Researcher: The target is a bacterial outer membrane lipoprotein-sorting protein: MKNTLILFYAVFLIFSSYGASRADELSDLLNQVEKLNITIKGYTLGRALSQEQKTKAAKNIINDPALDPETGIYKFKHENLYVTADKLNHRVIIIYEQYEKLPYKKMQDIVGNLFFIFGDPTVMAHEKIIYWAYDNKGRISENKFRSIKDNKEKLQVLAYVKLNSDTKIMELKNSQDNNKGDIYYIISSDPVLKLIKSRQAEYQTESTMQ

The starting minibinder is: MDILDEFLEYIRNNDLSKEELKEAYKEAVRRMRASGYPPNQIAGAKYFARKALSPYLSPDDLEELSKV

Modeller: All structures here are computer models, and the binding effects are predicted from them, not measured.

Researcher: In binder helix 3, A43 rests on target F115 and F116, F48 on target M124, I169 and M170, and K51 pairs with target E142 near R146. Would A43E, F48N and K51R together be a gain or a loss for binding?

Modeller: A large predicted loss. No reliable pose emerges, but putting polar groups against hydrophobic surface is a plausible cause.

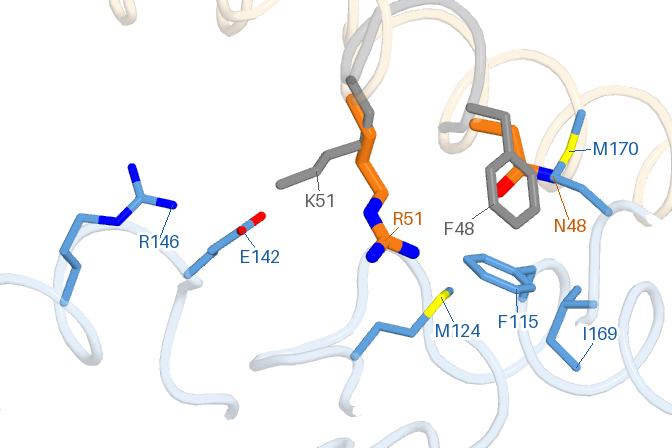
F48N and K51R on the earlier pose near target M124, E142 and M170, with old side chains gray, new ones orange and target residues blue. Throughout, dashed lines are the polar contacts of just the one model drawn; the description keeps to bonds found in a majority of the models.

Researcher: Binder D2, in helix 1, grazes target K173. In helix 3, N40 hydrogen-bonds to target D109's backbone and R50 pairs with target D120. Classify D2Q, N40T and R50Q together as affinity-enhancing, affinity-reducing or neutral.

Modeller: Strongly affinity-reducing, as predicted. The pose is uncertain, though giving up the salt bridge and disturbing the hydrogen bond could both contribute.

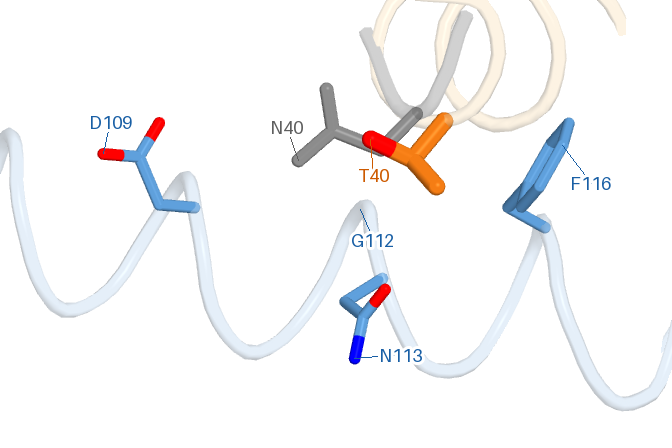
N40T laid onto the earlier pose, beside target D109, G112 and N113.

Researcher: Does binding get worse or better with D2W and P39F, where the helix 3 proline touches target F116?

Modeller: Much worse, the predictions suggest. Without a dependable pose, contacts cannot explain why these aromatics fare poorly.

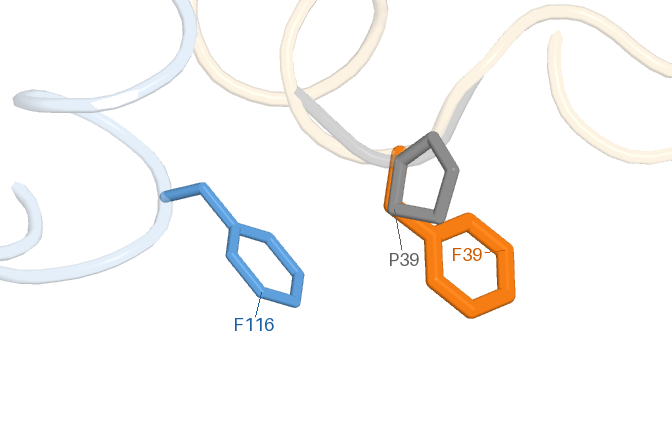
P39F beside target F116.

Researcher: Binder loop residue D15 has no lasting contact, P39 meets target F116, and G44 in helix 3 skims target F115. Are D15T, P39L and G44L a gain or a loss?

Modeller: A predicted gain, making this the best design so far. T15 stays free, L39 keeps target F116, and L44 reaches target G112, F115 and M170. Leucine probably fills space that glycine leaves empty, although the substitutions are not separated.

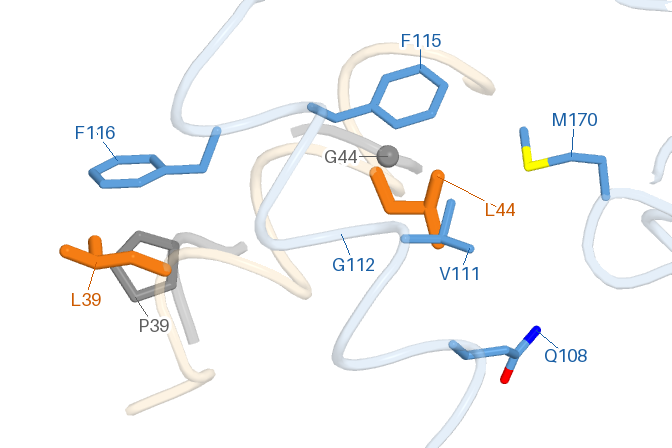
G44L and P39L with target G112, F115, F116 and M170.

Researcher: That design's L44 covers this patch, and F48 now lies on target M170 and L172. How would you classify L44Y with F48Y?

Modeller: Affinity-reducing in the model. Y44 and Y48 hydrogen-bond to the target backbone at I169 and M170, respectively, but Y44 leaves target G112 and F115. The new bonds may not repay the lost packing.

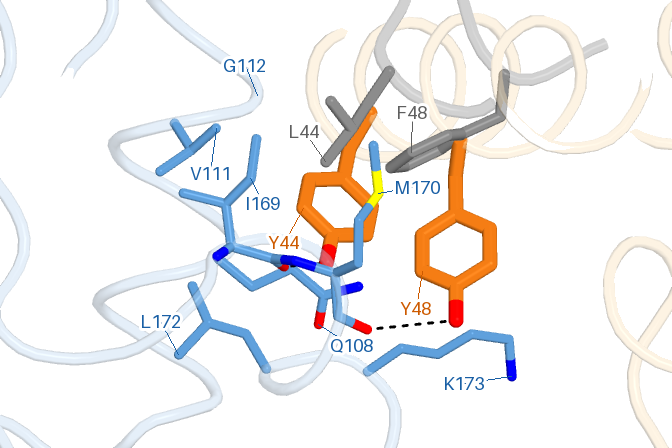
L44Y and F48Y near target Q108, V111, I169 and M170.

Researcher: Binder D5, in helix 1, now lacks a steady partner, and Q41, in helix 3, only brushes target D109. Is binding worse or better with D5E and Q41I?

Modeller: Predicted to be better, and both carry forward. E5 reaches target L172, while I41 sits against target Q108. Extra reach and nonpolar surface may extend the packing.

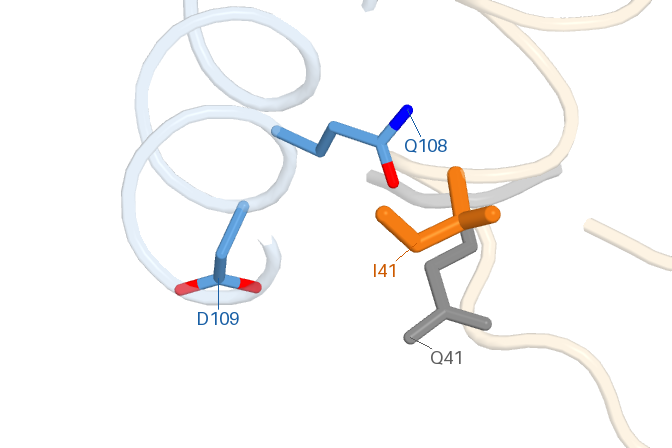
Q41I beside target Q108 and D109.

Researcher: The binder's N-terminal M1 touches target M170 and L172. In helix 3, Y47 covers target F115, D120, P121 and M124, and F48 meets target M124, E127 and M170. Gain or loss for M1T, Y47H and F48V?

Modeller: A large computed loss. H47 hydrogen-bonds to target D120 but leaves M124, T1 disengages, and V48 hardly reaches the target. The smaller side chains probably cover too little hydrophobic surface.

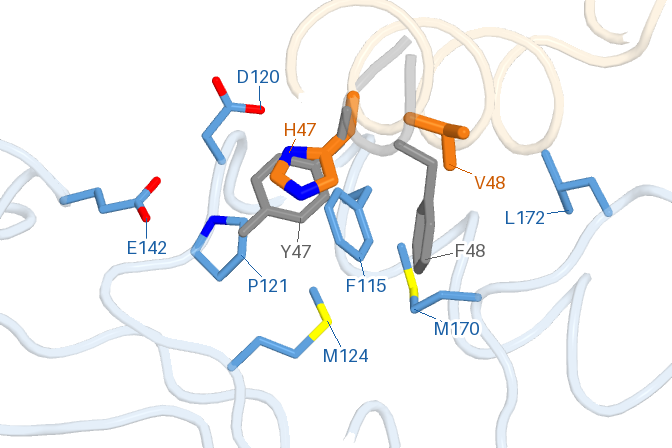
Y47H and F48V with target F115, D120, M124 and M170.

Researcher: Binder L39 touches target F116, L44 spans target Q108, G112, F115 and M170, and F48 lies against target M124, E127 and M170. Classify the design with L39W, L44W and F48R.

Modeller: Predicted to be sharply affinity-reducing. W39 retains target F116, W44 shifts toward target V111 and I169, and R48 keeps only target M170. Added bulk and a charge on a nonpolar patch could each be responsible.

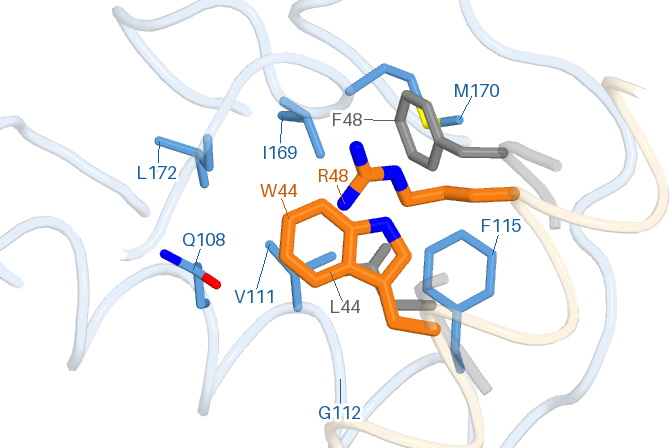
L44W and F48R among target V111, F115, I169 and M170.

Researcher: Binder E5 leans on target L172, and N40 hydrogen-bonds to target D109 and N113. Worse or better with E5N and N40Y?

Modeller: Far worse, by prediction. N5 makes only glancing contact, and Y40 lies against target D109, G112, N113 and F116 without those bonds. A ring seems a poor replacement for the small amide.

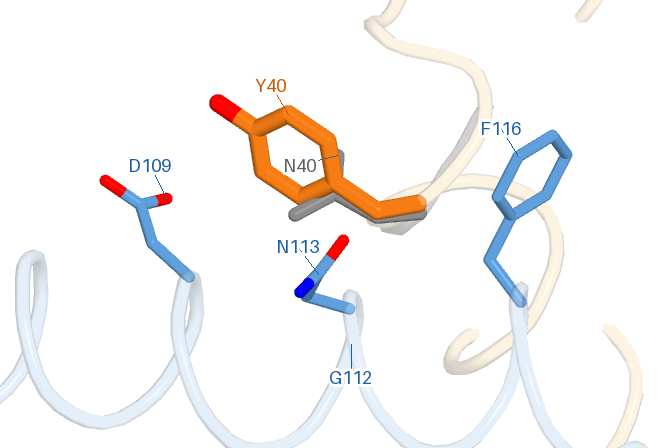
N40Y with target D109, G112, N113 and F116.

Researcher: Would M1H and L44A be a gain or a loss, given that M1 touches target M170 and L172, and L44 stretches from target Q108 to M170?

Modeller: A heavy predicted loss. H1 finds no stable partner and A44 keeps only target F115, so reduced hydrophobic packing is the likely cost.

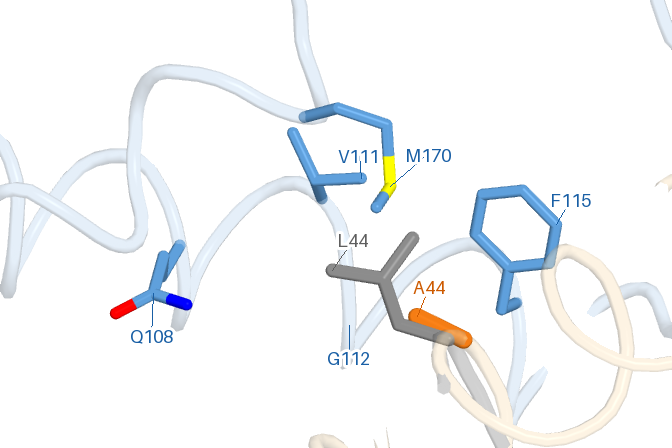
L44A facing target Q108, G112, F115 and M170.

Researcher: Binder I41 and L44 share target Q108, with the leucine also covering target G112, F115 and M170. How do you classify the reversions I41Q and L44G?

Modeller: Strongly affinity-reducing in the predictions. Q41 just grazes target D109, and G44 target F115. This suggests the two aliphatic side chains matter, without showing each one's share.

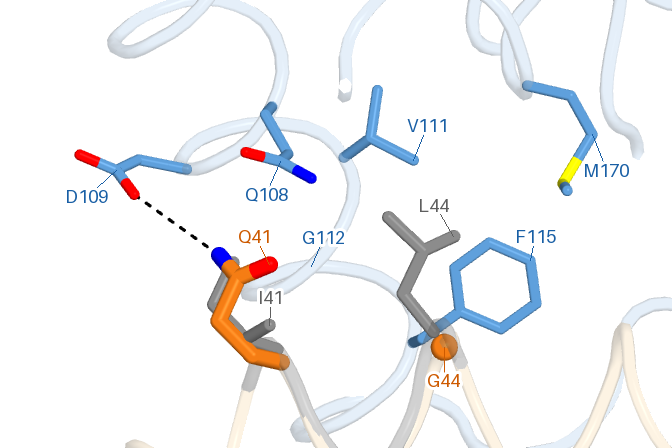
L44G and I41Q near target Q108, D109 and F115.

Researcher: N40Q lengthens the binder amide bonded to target D109 and N113, and L44M replaces the leucine between target F115 and M170. Is binding worse or better?

Modeller: Expected to be much worse. Q40 touches target G112 and N113 but loses the hydrogen bonds, and M44 trades target M170 for V111. Similar chemistry apparently cannot make up for a different shape.

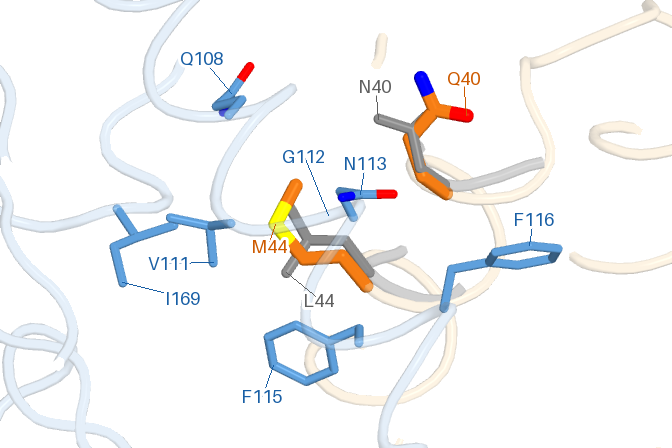
L44M and N40Q with target V111, G112, N113 and F115.

Researcher: Neither K46, in binder helix 3, nor S66, in helix 4, holds a target contact. Gain or loss for K46S with S66K?

Modeller: A modelled gain, so both join the best design so far. S46 remains off the interface, while K66 forms a salt bridge with target D120, alongside binder R50. That charge pairing may explain it, though K46S could contribute.

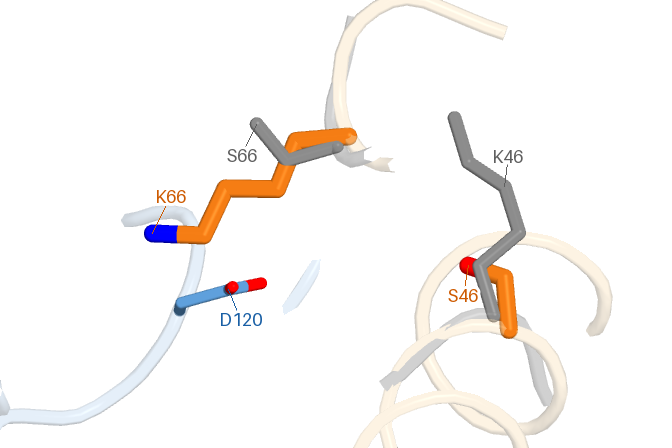
S66K and K46S with target D120.

Researcher: Binder N40 still bonds to target D109 and N113, and F48 contacts target M124, E127 and M170. Classify N40L with F48E.

Modeller: Greatly affinity-reducing, as computed. The binder shifts, L40 settles among target V111, F115, I169 and M170, and E48 has no lasting contact. Swapping polar and nonpolar character at these positions probably undermines the earlier fit.

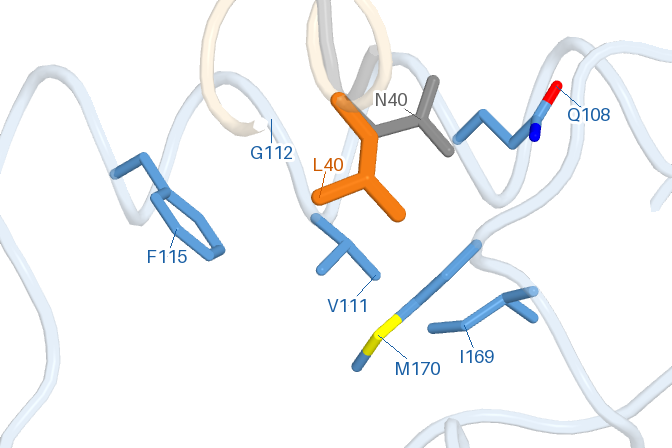
N40L near target V111, F115 and M170, with the old binder laid onto the new pose.

Researcher: Starting from those same contacts, does binding get worse or better with N40F and F48Y?

Modeller: Far worse in the model. F40 touches target D109 and G112 without hydrogen bonds, and Y48 keeps target M124 and M170 but not E127. The missing amide is again a suspect, although the added hydroxyl may also cost something.

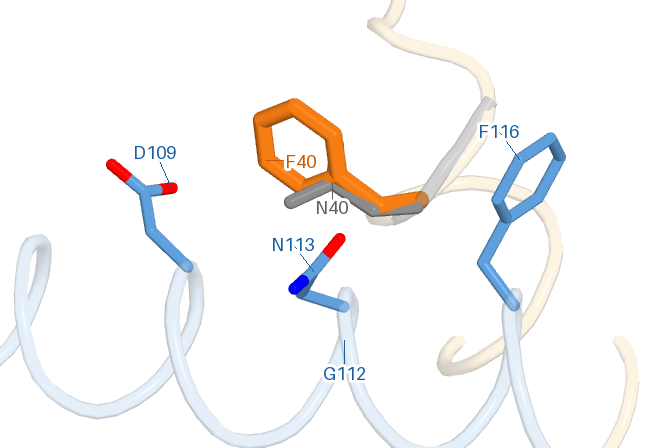
N40F beside target D109, G112 and N113.

Researcher: N40S shortens the binder residue bonded to target D109 and N113, and I41M changes the one on target Q108. A gain or a loss?

Modeller: A predicted loss. M41 keeps target Q108, and S40 touches target G112 and N113 without the hydrogen bonds. Serine is polar but perhaps too short to make them.

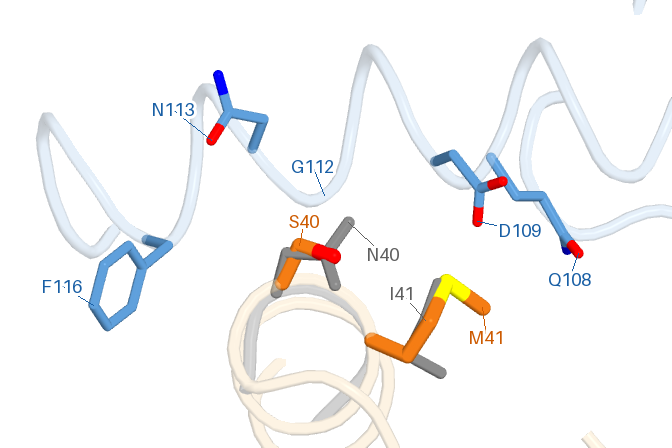
N40S and I41M with target Q108, G112 and N113.

Researcher: Binder A43 nestles against target F115 and F116, and F48 against target M124, E127 and M170. Which class fits A43V with F48V?

Modeller: Affinity-reducing, by prediction. V43 retains both target rings, whereas V48 holds only target M170. Lost aromatic coverage is a likely reason, though valine's weaker preference for helices could also matter.

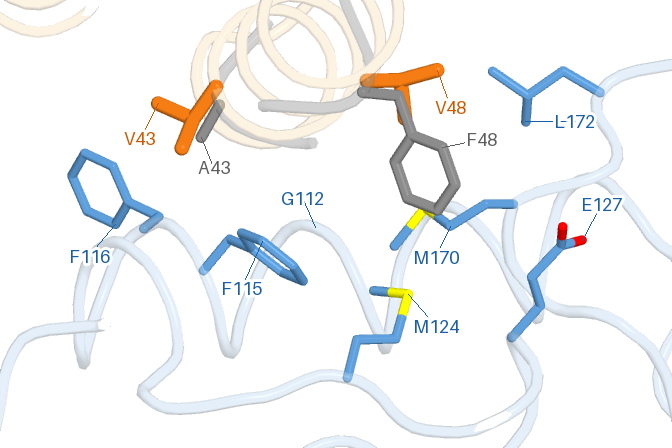
A43V and F48V among target F115, F116, M124 and M170.

Researcher: Binder I41 rests on target Q108, and R50 pairs with target D120. Worse or better with I41L and R50P?

Modeller: Worse, the predictions say. L41 scarcely reaches target Q108, and target D120 loses its salt bridges to binder positions 50 and 66. Those losses probably count, and proline may also strain helix 3.

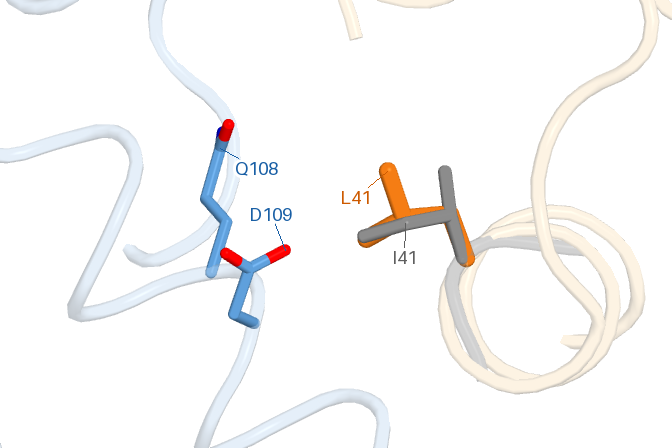
I41L beside target Q108 and D109.

Researcher: Which design is best overall?

Modeller: The one carrying D5E, D15T, P39L, Q41I, G44L, K46S and S66K. It is predicted to bind far better than the start, with a confidently modelled interface: MDILEEFLEYIRNNTLSKEELKEAYKEAVRRMRASGYPLNIIALASYFARKALSPYLSPDDLEELKKV

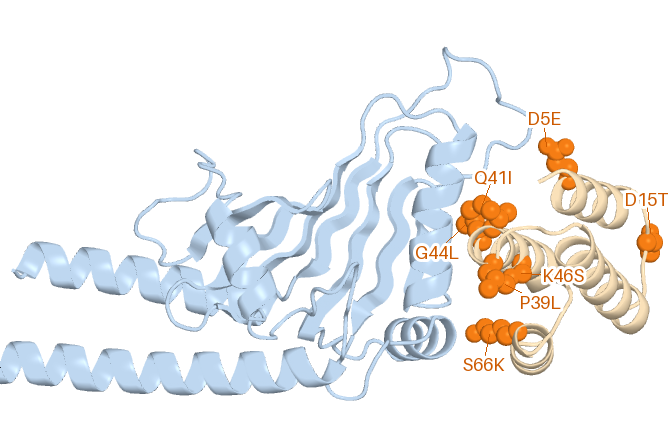
The final complex, with the target pale blue, the binder pale orange and side chains that differ from the start as orange spheres.

Researcher: What does this target want from a binder?

Modeller: The predictions favor a mostly hydrophobic face on helix 3. That means L39 and a small A43 against target F116, I41 on target Q108, and leucine at 44 over target G112, F115 and M170. Aromatic Y47 and F48 share target M124, while binder M1 and E5 extend the packing to target L172.

They also favor precisely placed polar groups: asparagine at 40 for target D109 and N113, positive R50 and K66 for target D120, and K51 for target E142. Because the substitutions come in groups, individual roles remain inferences. The predictions argue against replacing N40, shrinking or enlarging L44, putting small or charged residues at 48, and placing proline at 50.